User: The target is glutaredoxin: MATSDRIRALVTDNEIVVFMKGVPAAPQCGFSAGVVKVLDAIGRPYVGVNVLDDPFLREGIKEYSDWPTLPQVYVRGEFIGGCDIVRDMYAAGELQALLAGQSA
The starting binder is a nanobody: QVQLQESGGGLVQAGGSLRLSCAASGSTISGLLMGWYRQAPGKQRELVAVILGGIINEADSVKGRFTISRDNAKNTVYLQMDSLRPEDTAVYYCNARDLRERSAHYWGQGTQVTVSS

Co-folded model of the target and the binder:
Amino acid sequence: MATSDRIRALVTDNEIVVFMKGVPAAPQCGFSAGVVKVLDAIGRPYVGVNVLDDPFLREGIKEYSDWPTLPQVYVRGEFIGGCDIVRDMYAAGELQALLAGQSA
Amino acid sequence: QVQLQESGGGLVQAGGSLRLSCAASGSTISGLLMGWYRQAPGKQRELVAVILGGIINEADSVKGRFTISRDNAKNTVYLQMDSLRPEDTAVYYCNARDLRERSAHYWGQGTQVTVSS
């Protein structure tokens, strides 16, 4: 129904969601490709959501997160960030620790 | 702009308990990735626990003995340390990362925990 409800369902129903340009098998920008590399290295299942074919979703995710760019990564409903933050968290071991953690 | 201050460290006997506090100012902690690290003499700083929103985790070396938590009303993160062992002796640091500001990674001054046999 509402775009925000669709986004909420995606991020709450899936452990890891990345809103991206393209799909994980064929990312359409370097930042999206960078996130895919990190998520593939972790090896947990994740959902890639291609926003290029859905202008309502593409604009809706920016409003949902109050974050102006793609990609956007969510872990168990929590907004994590885009490519740069995800790489920094991975390098520090923080992302791996969050993914191994308990959810409410 | 986030300032972190740890407290609650001290000298404790093996098997004892301590509760560390990390009081934050300058921003609310509710949207931050908060964590505890520790550094023993001559060793590298290691991640002990993380909390972001409803997600928590403690490192394998302390799992079952240490618990991270937070109180958003007090803008404070805690580390409850039970069943302490001499190898837990270290300076414990509170850490915050603002996921909305790339370079925003903040450290407290640290609090000493010493566990004697």
């Amino acid at each position: 129904m509402a775009t925000s409800d669709r986004i909420r369902a995606l991020v709450t129903d899936n452990e890891i969601v990345v809103f991206m340009k393209g799909v994980p098998a064929a990312p359409q920008c370097g930042f999206s490709a960078g996130v895919v590399k990190v998520l593939d290295a972790i090896g947990r299942p994740y959902v890639g959501v291609n926003v290029l074919d859905d202008p309502f979703l593409r604009e809706g995710i920016k409003e949902y997160s109050d974050w102006p760019t793609l990609p956007q990564v969510y872990v168990r409903g929590e907004f994590i960030g885009g490519c740069d933050i995800v790489r920094d968290m991975y390098a520090a071991g923080e992302l791996q620790a969050l993914l191994a953690g308990q959810s409410a | 702009q986030v300032q972190l201050q740890e407290s609650g460290g001290g000298l404790v006997q093996a098997g004892g308990s301590l509760r560390l506090s990390c009081a934050a100012s300058g921003s609310t902690i509710s949207g931050l990735l908060m964590g505890w690290y520790r550094q023993a003499p001559g060793k590298q700083r290691e991640l002990v626990a993380v909390i972001l929103g409803g997600i928590i985790n403690e490192a394998d070396s302390v799992k079952g003995r240490f618990t991270i938590s937070r109180d958003n009303a007090k803008n404070t993160v805690y580390l409850q340390m039970d069943s302490l062992r001499p190898e837990d002796t270290a300076v414990y640091y509170c850490n915050a990362r603002d996921l909305r500001e790339r370079s925003a990674h903040y450290w407290g001054q640290g609090t000493q925990v010493t566990v004697s046999s």
Where do they meet?

Expert: The nanobody covers the target's strand residues Glu78 to Ile80, the helices carrying Asp84, Asp88, Glu94 and Leu98, and the C-terminal tail. CDR2 lies along the strand and tail, CDR1 meets Glu94 and Leu98, and CDR3 reaches toward Asp66 and Asp84. Numbering is sequential along each chain, without an antibody scheme. Every structure and effect here comes from a computed prediction of the interface, not a measurement.

User: Does binding rise after R100E in the nanobody?

Expert: No, predicted binding falls sharply. In the starting design, Arg100 of CDR3 hydrogen-bonds to the backbone of the target's Ser65 and Asp66 and rests against Phe79. Glutamate cannot donate those bonds and brings negative charge toward an acidic region, which may explain why no reliable complex emerges. The starting design stays.

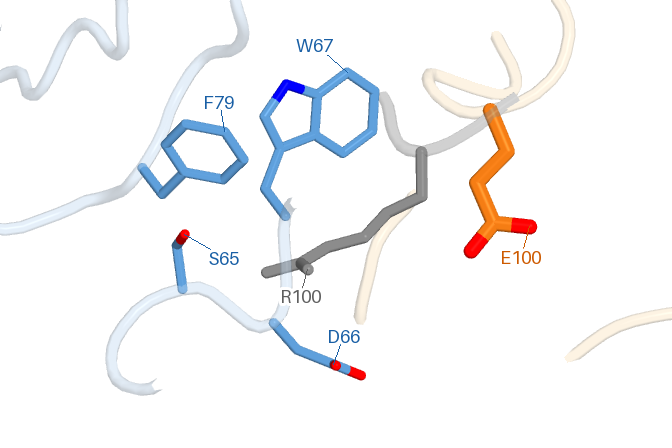
R100E beside the target's Ser65, Asp66, Trp67 and Phe79, with the old side chain gray, the new one orange and target residues blue. Dashes in these pictures mark polar contacts in a single prediction; the discussion ignores those that don't recur across predictions.

User: What consequence does R100S have for binding?

Expert: Binding is predicted to become much weaker, again without a dependable pose, so the change is dropped. Serine is small and neutral, so repulsion alone cannot explain both substitutions. Arginine's reach and hydrogen-bond donors are probably what this spot needs.

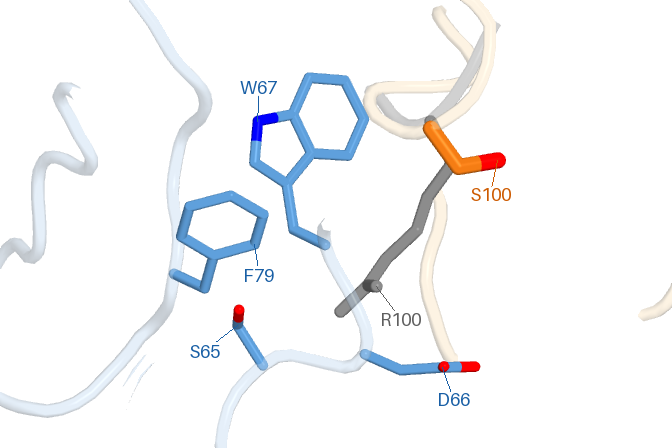
R100S with the target's Ser65, Asp66, Trp67 and Phe79.

User: How do L33G, L52E and I56L together change affinity?

Expert: They probably lower it greatly: the model finds no convincing placement, and the starting design remains. The binder's Leu33 in CDR1 and Leu52 in CDR2 both lie against the target's Leu98, while its Ile56 pairs backbone to backbone with Gln102. Removing one leucine and putting a charge in place of the other plausibly spoils a hydrophobic patch, though no single change can be blamed.

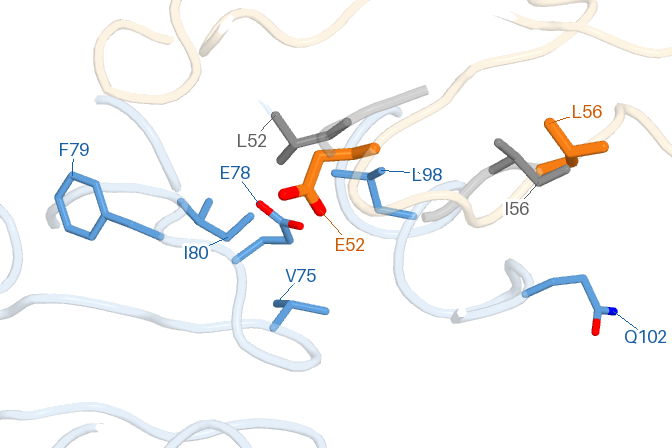
L52E and I56L laid onto the earlier design's pose, near the target's Glu78, Ile80, Leu98 and Gln102.

User: Is binding preserved, improved or reduced following L52I, I55V and R97K?

Expert: Greatly reduced, by prediction, and the set is discarded. Originally, the binder's Leu52 touches the target's Leu98, its Ile55 nestles among Val75, Arg76, Glu78 and Leu98, and its Arg97 forms a salt bridge with Glu94. Each change keeps the chemical class but alters branching or reach. Shape may therefore matter, but the variant has no trustworthy pose to show where the fit suffers.

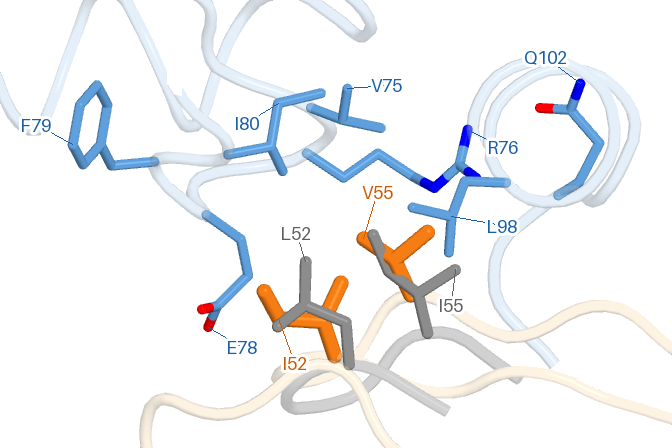
I55V and L52I with the target's Val75, Arg76, Glu78, Ile80 and Leu98.

User: Is binding diminished in the L52F variant?

Expert: No, it is predicted to be enhanced. Where leucine reaches only the target's Leu98, phenylalanine also meets Glu78 and Ile80, and the binder's Ile55 picks up a contact with Gly101. The larger, flat ring seems to fill the space between the target's strand and helix. This becomes the best design so far.

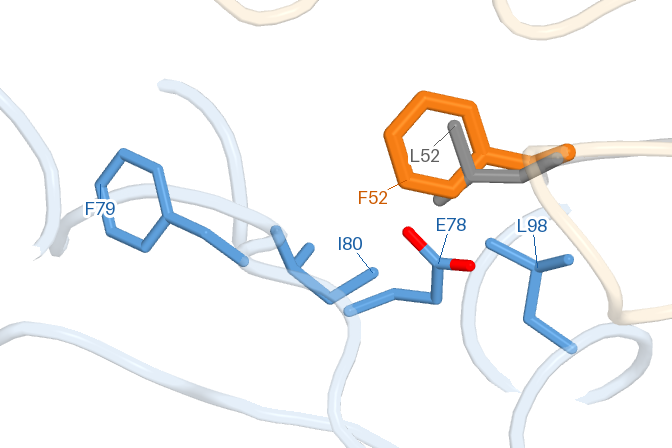
L52F among the target's Glu78, Phe79, Ile80 and Leu98.

User: Is adding H105R worth pursuing for binding?

Expert: No, it is predicted to bind worse. His105 in CDR3 only grazes the target's Glu94, whereas arginine forms a salt bridge with it. However, the binder's Leu99 loses contact with Ile80. Glu94 already pairs with the binder's Arg97, so another positive partner may add too little to offset disturbed packing. Histidine stays.

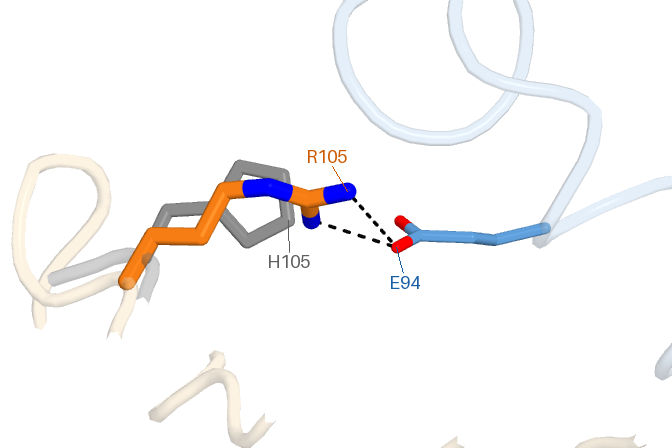
H105R next to the target's Glu94.

User: Does binding rise after G54N?

Expert: Yes, predicted binding rises. With either residue, the backbone at this CDR2 position hydrogen-bonds to the target's Glu78 and to the backbone of its Ala104, so the contacts do not explain the gain. Replacing flexible glycine might steady the loop. The design with L52F and G54N is now the best so far.

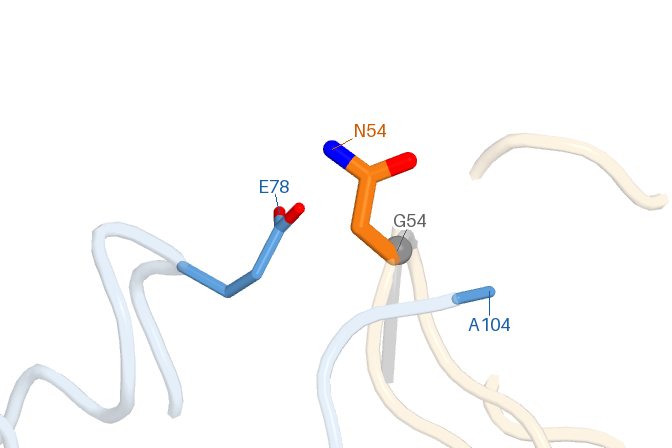
G54N with the target's Glu78 and Ala104.

User: What does F52W do to binding?

Expert: Binding becomes much weaker in the prediction. Tryptophan keeps the contact with the target's Leu98 and hydrogen-bonds to the backbone of Phe79, but gives up the packing against Glu78 and Ile80. Elsewhere, the binder's Asn54 gains a hydrogen bond to Glu78 and its Arg102 touches Ile85, without making up the loss. The double ring is probably too bulky to sit as phenylalanine does, so Phe52 is kept.

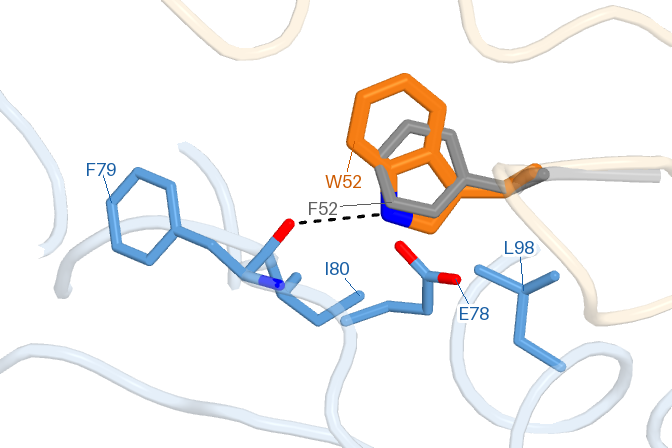
F52W among the target's Glu78, Phe79, Ile80 and Leu98.

User: How does I56Y change affinity?

Expert: It probably leaves it about the same. The binder's Ile56 pairs with the backbone of the target's Gln102 and leans on Ala104. Tyrosine preserves both, adding packing and another hydrogen bond with Gln102. Extra contacts with a chain end, which is often mobile, may be worth little. The change is not carried forward.

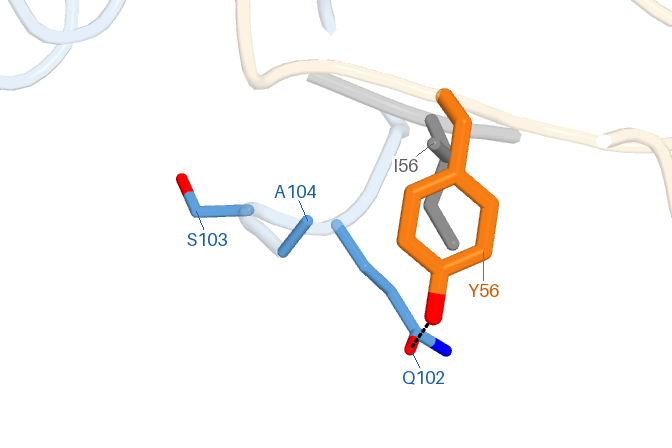
I56Y along the target's Gln102, Ser103 and Ala104.

User: Is binding preserved, improved or reduced following N54I?

Expert: It is predicted to be roughly preserved. Isoleucine retains the backbone hydrogen bonds to the target's Glu78 and Ala104 and adds packing against Glu78. Since a nonpolar residue does about as well, asparagine's advantage over glycine is unlikely to depend on its amide. Asn54 remains.

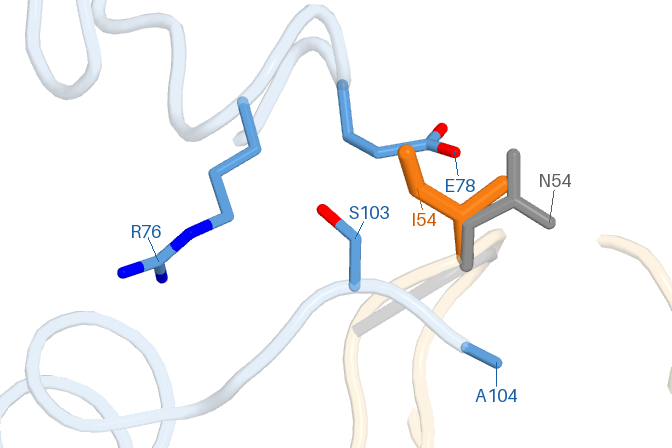
N54I near the target's Arg76, Glu78, Ser103 and Ala104.

User: Is binding diminished in the N57S variant?

Expert: No, predicted binding is essentially undiminished. Asn57 in CDR2 hydrogen-bonds to the backbone of the target's Ala97 and packs against Ala97 and Gly101. Serine keeps the bond but not the packing, and the binder's Phe52 loses contact with Leu98. A small polar group appears sufficient here. The best design so far is unchanged.

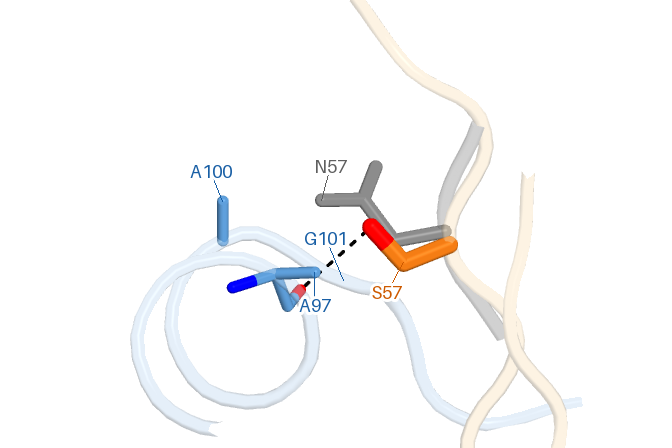
N57S with the target's Ala97, Ala100 and Gly101.

User: Is a variant combining F52L, N54G and H105K worth pursuing?

Expert: No, it is expected to bind far worse, and it is set aside. Leu52 touches only the target's Leu98, while Gly54 keeps the usual backbone bonds. Lys105 forms a salt bridge with Glu94 and the binder's Ser103 hydrogen-bonds to Asp88, but its Arg102 loses Asp88 and its Ile55 loses Gly101. Undoing both earlier gains probably contributes, and lysine's own effect cannot be separated.

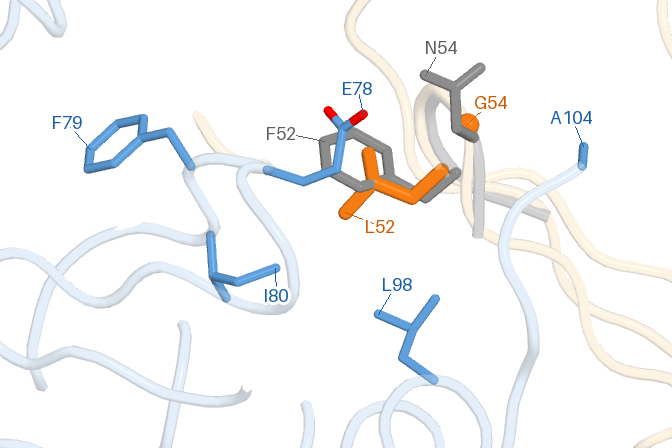
N54G and F52L with the target's Glu78, Ile80, Leu98 and Ala104.

User: Does binding rise after I55Y, R100L and R102F?

Expert: No, predicted binding drops steeply, leaving no credible arrangement of the pair. In the best design so far, which stands, Ile55 fits among the target's Val75, Arg76, Glu78, Leu98 and Gly101. Arg100 bonds to the backbone of Ser65 and Asp66 while touching Trp67 and Phe79, and Arg102 forms salt bridges with Asp84 and Asp88. Nonpolar replacements cannot make those polar links, and tyrosine may crowd its niche. Given the earlier substitutions, losing Arg100 might alone be enough.

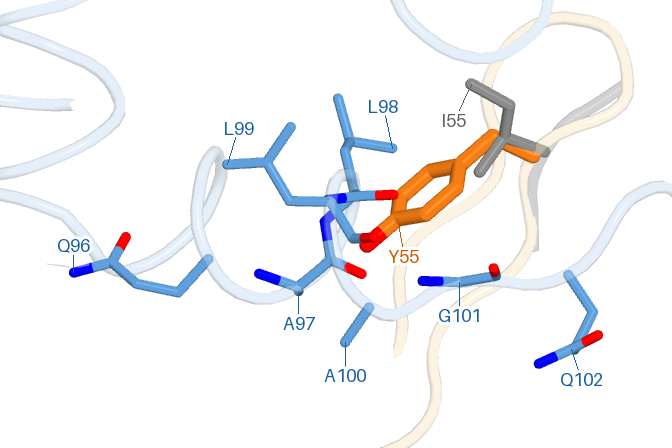
I55Y laid onto the earlier design's pose, beside the target's Ala97, Leu98, Gly101 and Gln102.

User: What consequence does R102G have for binding?

Expert: Modelled binding becomes weaker. The packing and salt bridges with the target's Asp84 and Asp88 disappear, leaving glycine just brushing Ile85. The binder's framework residue Tyr37 also loses its hydrogen bond to Glu94. A long, positive side chain appears to suit this acidic helix, although the loss is milder than at the binder's position 100. Arg102 is retained.

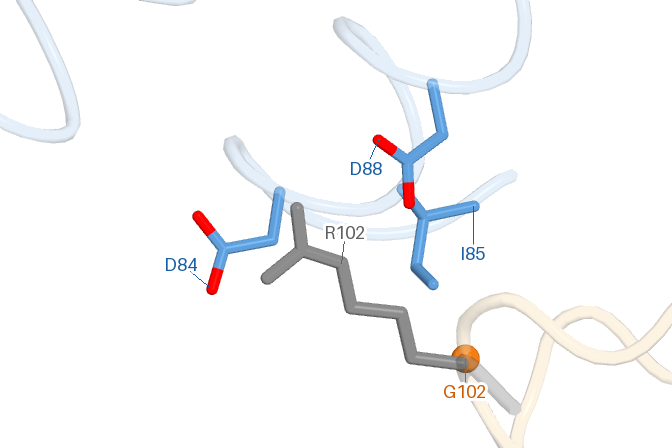
R102G facing the target's Asp84, Ile85 and Asp88.

User: How do F52L, N54G and I56T together change affinity?

Expert: They probably lower it a great deal. Leu52 touches the target's Glu78 and Leu98 but misses Ile80. Gly54 and Thr56 keep their backbone bonds, though threonine no longer rests on Ala104. The binder's Asn57 loses packing on Ala97, while its Arg102 gains Ile85. This again fits a preference for Phe52 and Asn54, which both stay, but threonine's share is unknown.

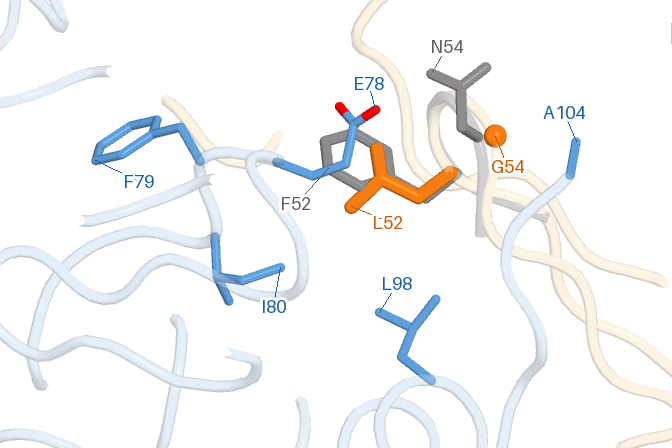
F52L and N54G with the target's Glu78, Ile80, Leu98 and Ala104.

User: Is binding preserved, improved or reduced following I56R, N57S and L99I?

Expert: It is predicted to improve, and all three changes are kept. Arg56 holds the backbone pairing with the target's Gln102 and packs against both Gln102 and Ala104. Ser57 keeps the bond and packing with Ala97 but not the contact with Gly101. In CDR3, Ile99 still touches Ile80 and Ile85, and trades Met89 for Phe79.

The surroundings shift too. The binder's Leu33 gains Met89, its Leu47 gains Glu94 and its Ile51 gains Ala104, while its Val50 loses Ala97 and its Phe52 loses Glu78 and Leu98. N57S alone makes little difference, so the gain may come from either other change or from the combination.

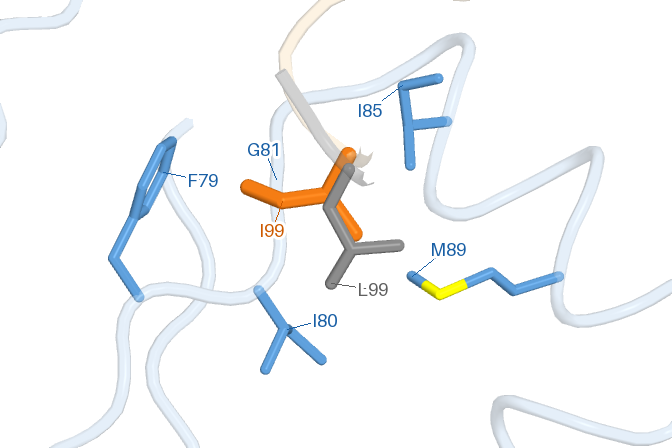
L99I among the target's Phe79, Ile80, Gly81, Ile85 and Met89.

User: Which design is best overall?

Expert: The one carrying L52F, G54N, I56R, N57S and L99I. It has a confidently modelled interface and is predicted to bind far better than the start.

Its sequence is: QVQLQESGGGLVQAGGSLRLSCAASGSTISGLLMGWYRQAPGKQRELVAVIFGNIRSEADSVKGRFTISRDNAKNTVYLQMDSLRPEDTAVYYCNARDIRERSAHYWGQGTQVTVSS

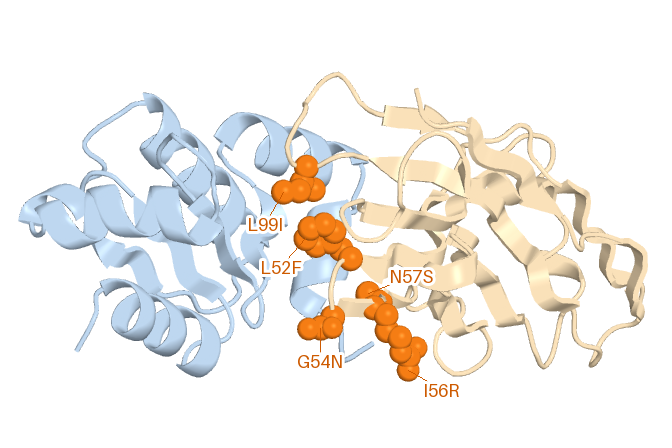
The whole final complex, with the target pale blue, the binder pale orange and side chains that differ from the start as orange spheres.

User: What does this target want from a binder?

Expert: The predictions favor a closely fitted hydrophobic center bordered by arginines. Phenylalanine at binder position 52 suits the target's Ile80. Leu33, Ile55 and Ile99 complete the packing around the target's Leu98, Val75 and Ile85, though those positions change only in combinations.

In CDR3, they favor Arg100 for the backbone of the target's Ser65 and Asp66, and Arg102 for Asp84 and Asp88. The binder's Arg97 and Tyr37 hold Glu94 in the best design. Along the target's tail, backbone pairing seems to matter more than side-chain identity: binder position 54 accepts asparagine or isoleucine, 56 accommodates isoleucine, tyrosine or arginine, and 57 takes asparagine or serine.

The predictions argue against replacing Arg100 or Arg102, enlarging position 52 to tryptophan, returning 54 to glycine, or adding a positive charge at 105. A new hydrogen bond or salt bridge is not enough when existing packing is lost with it.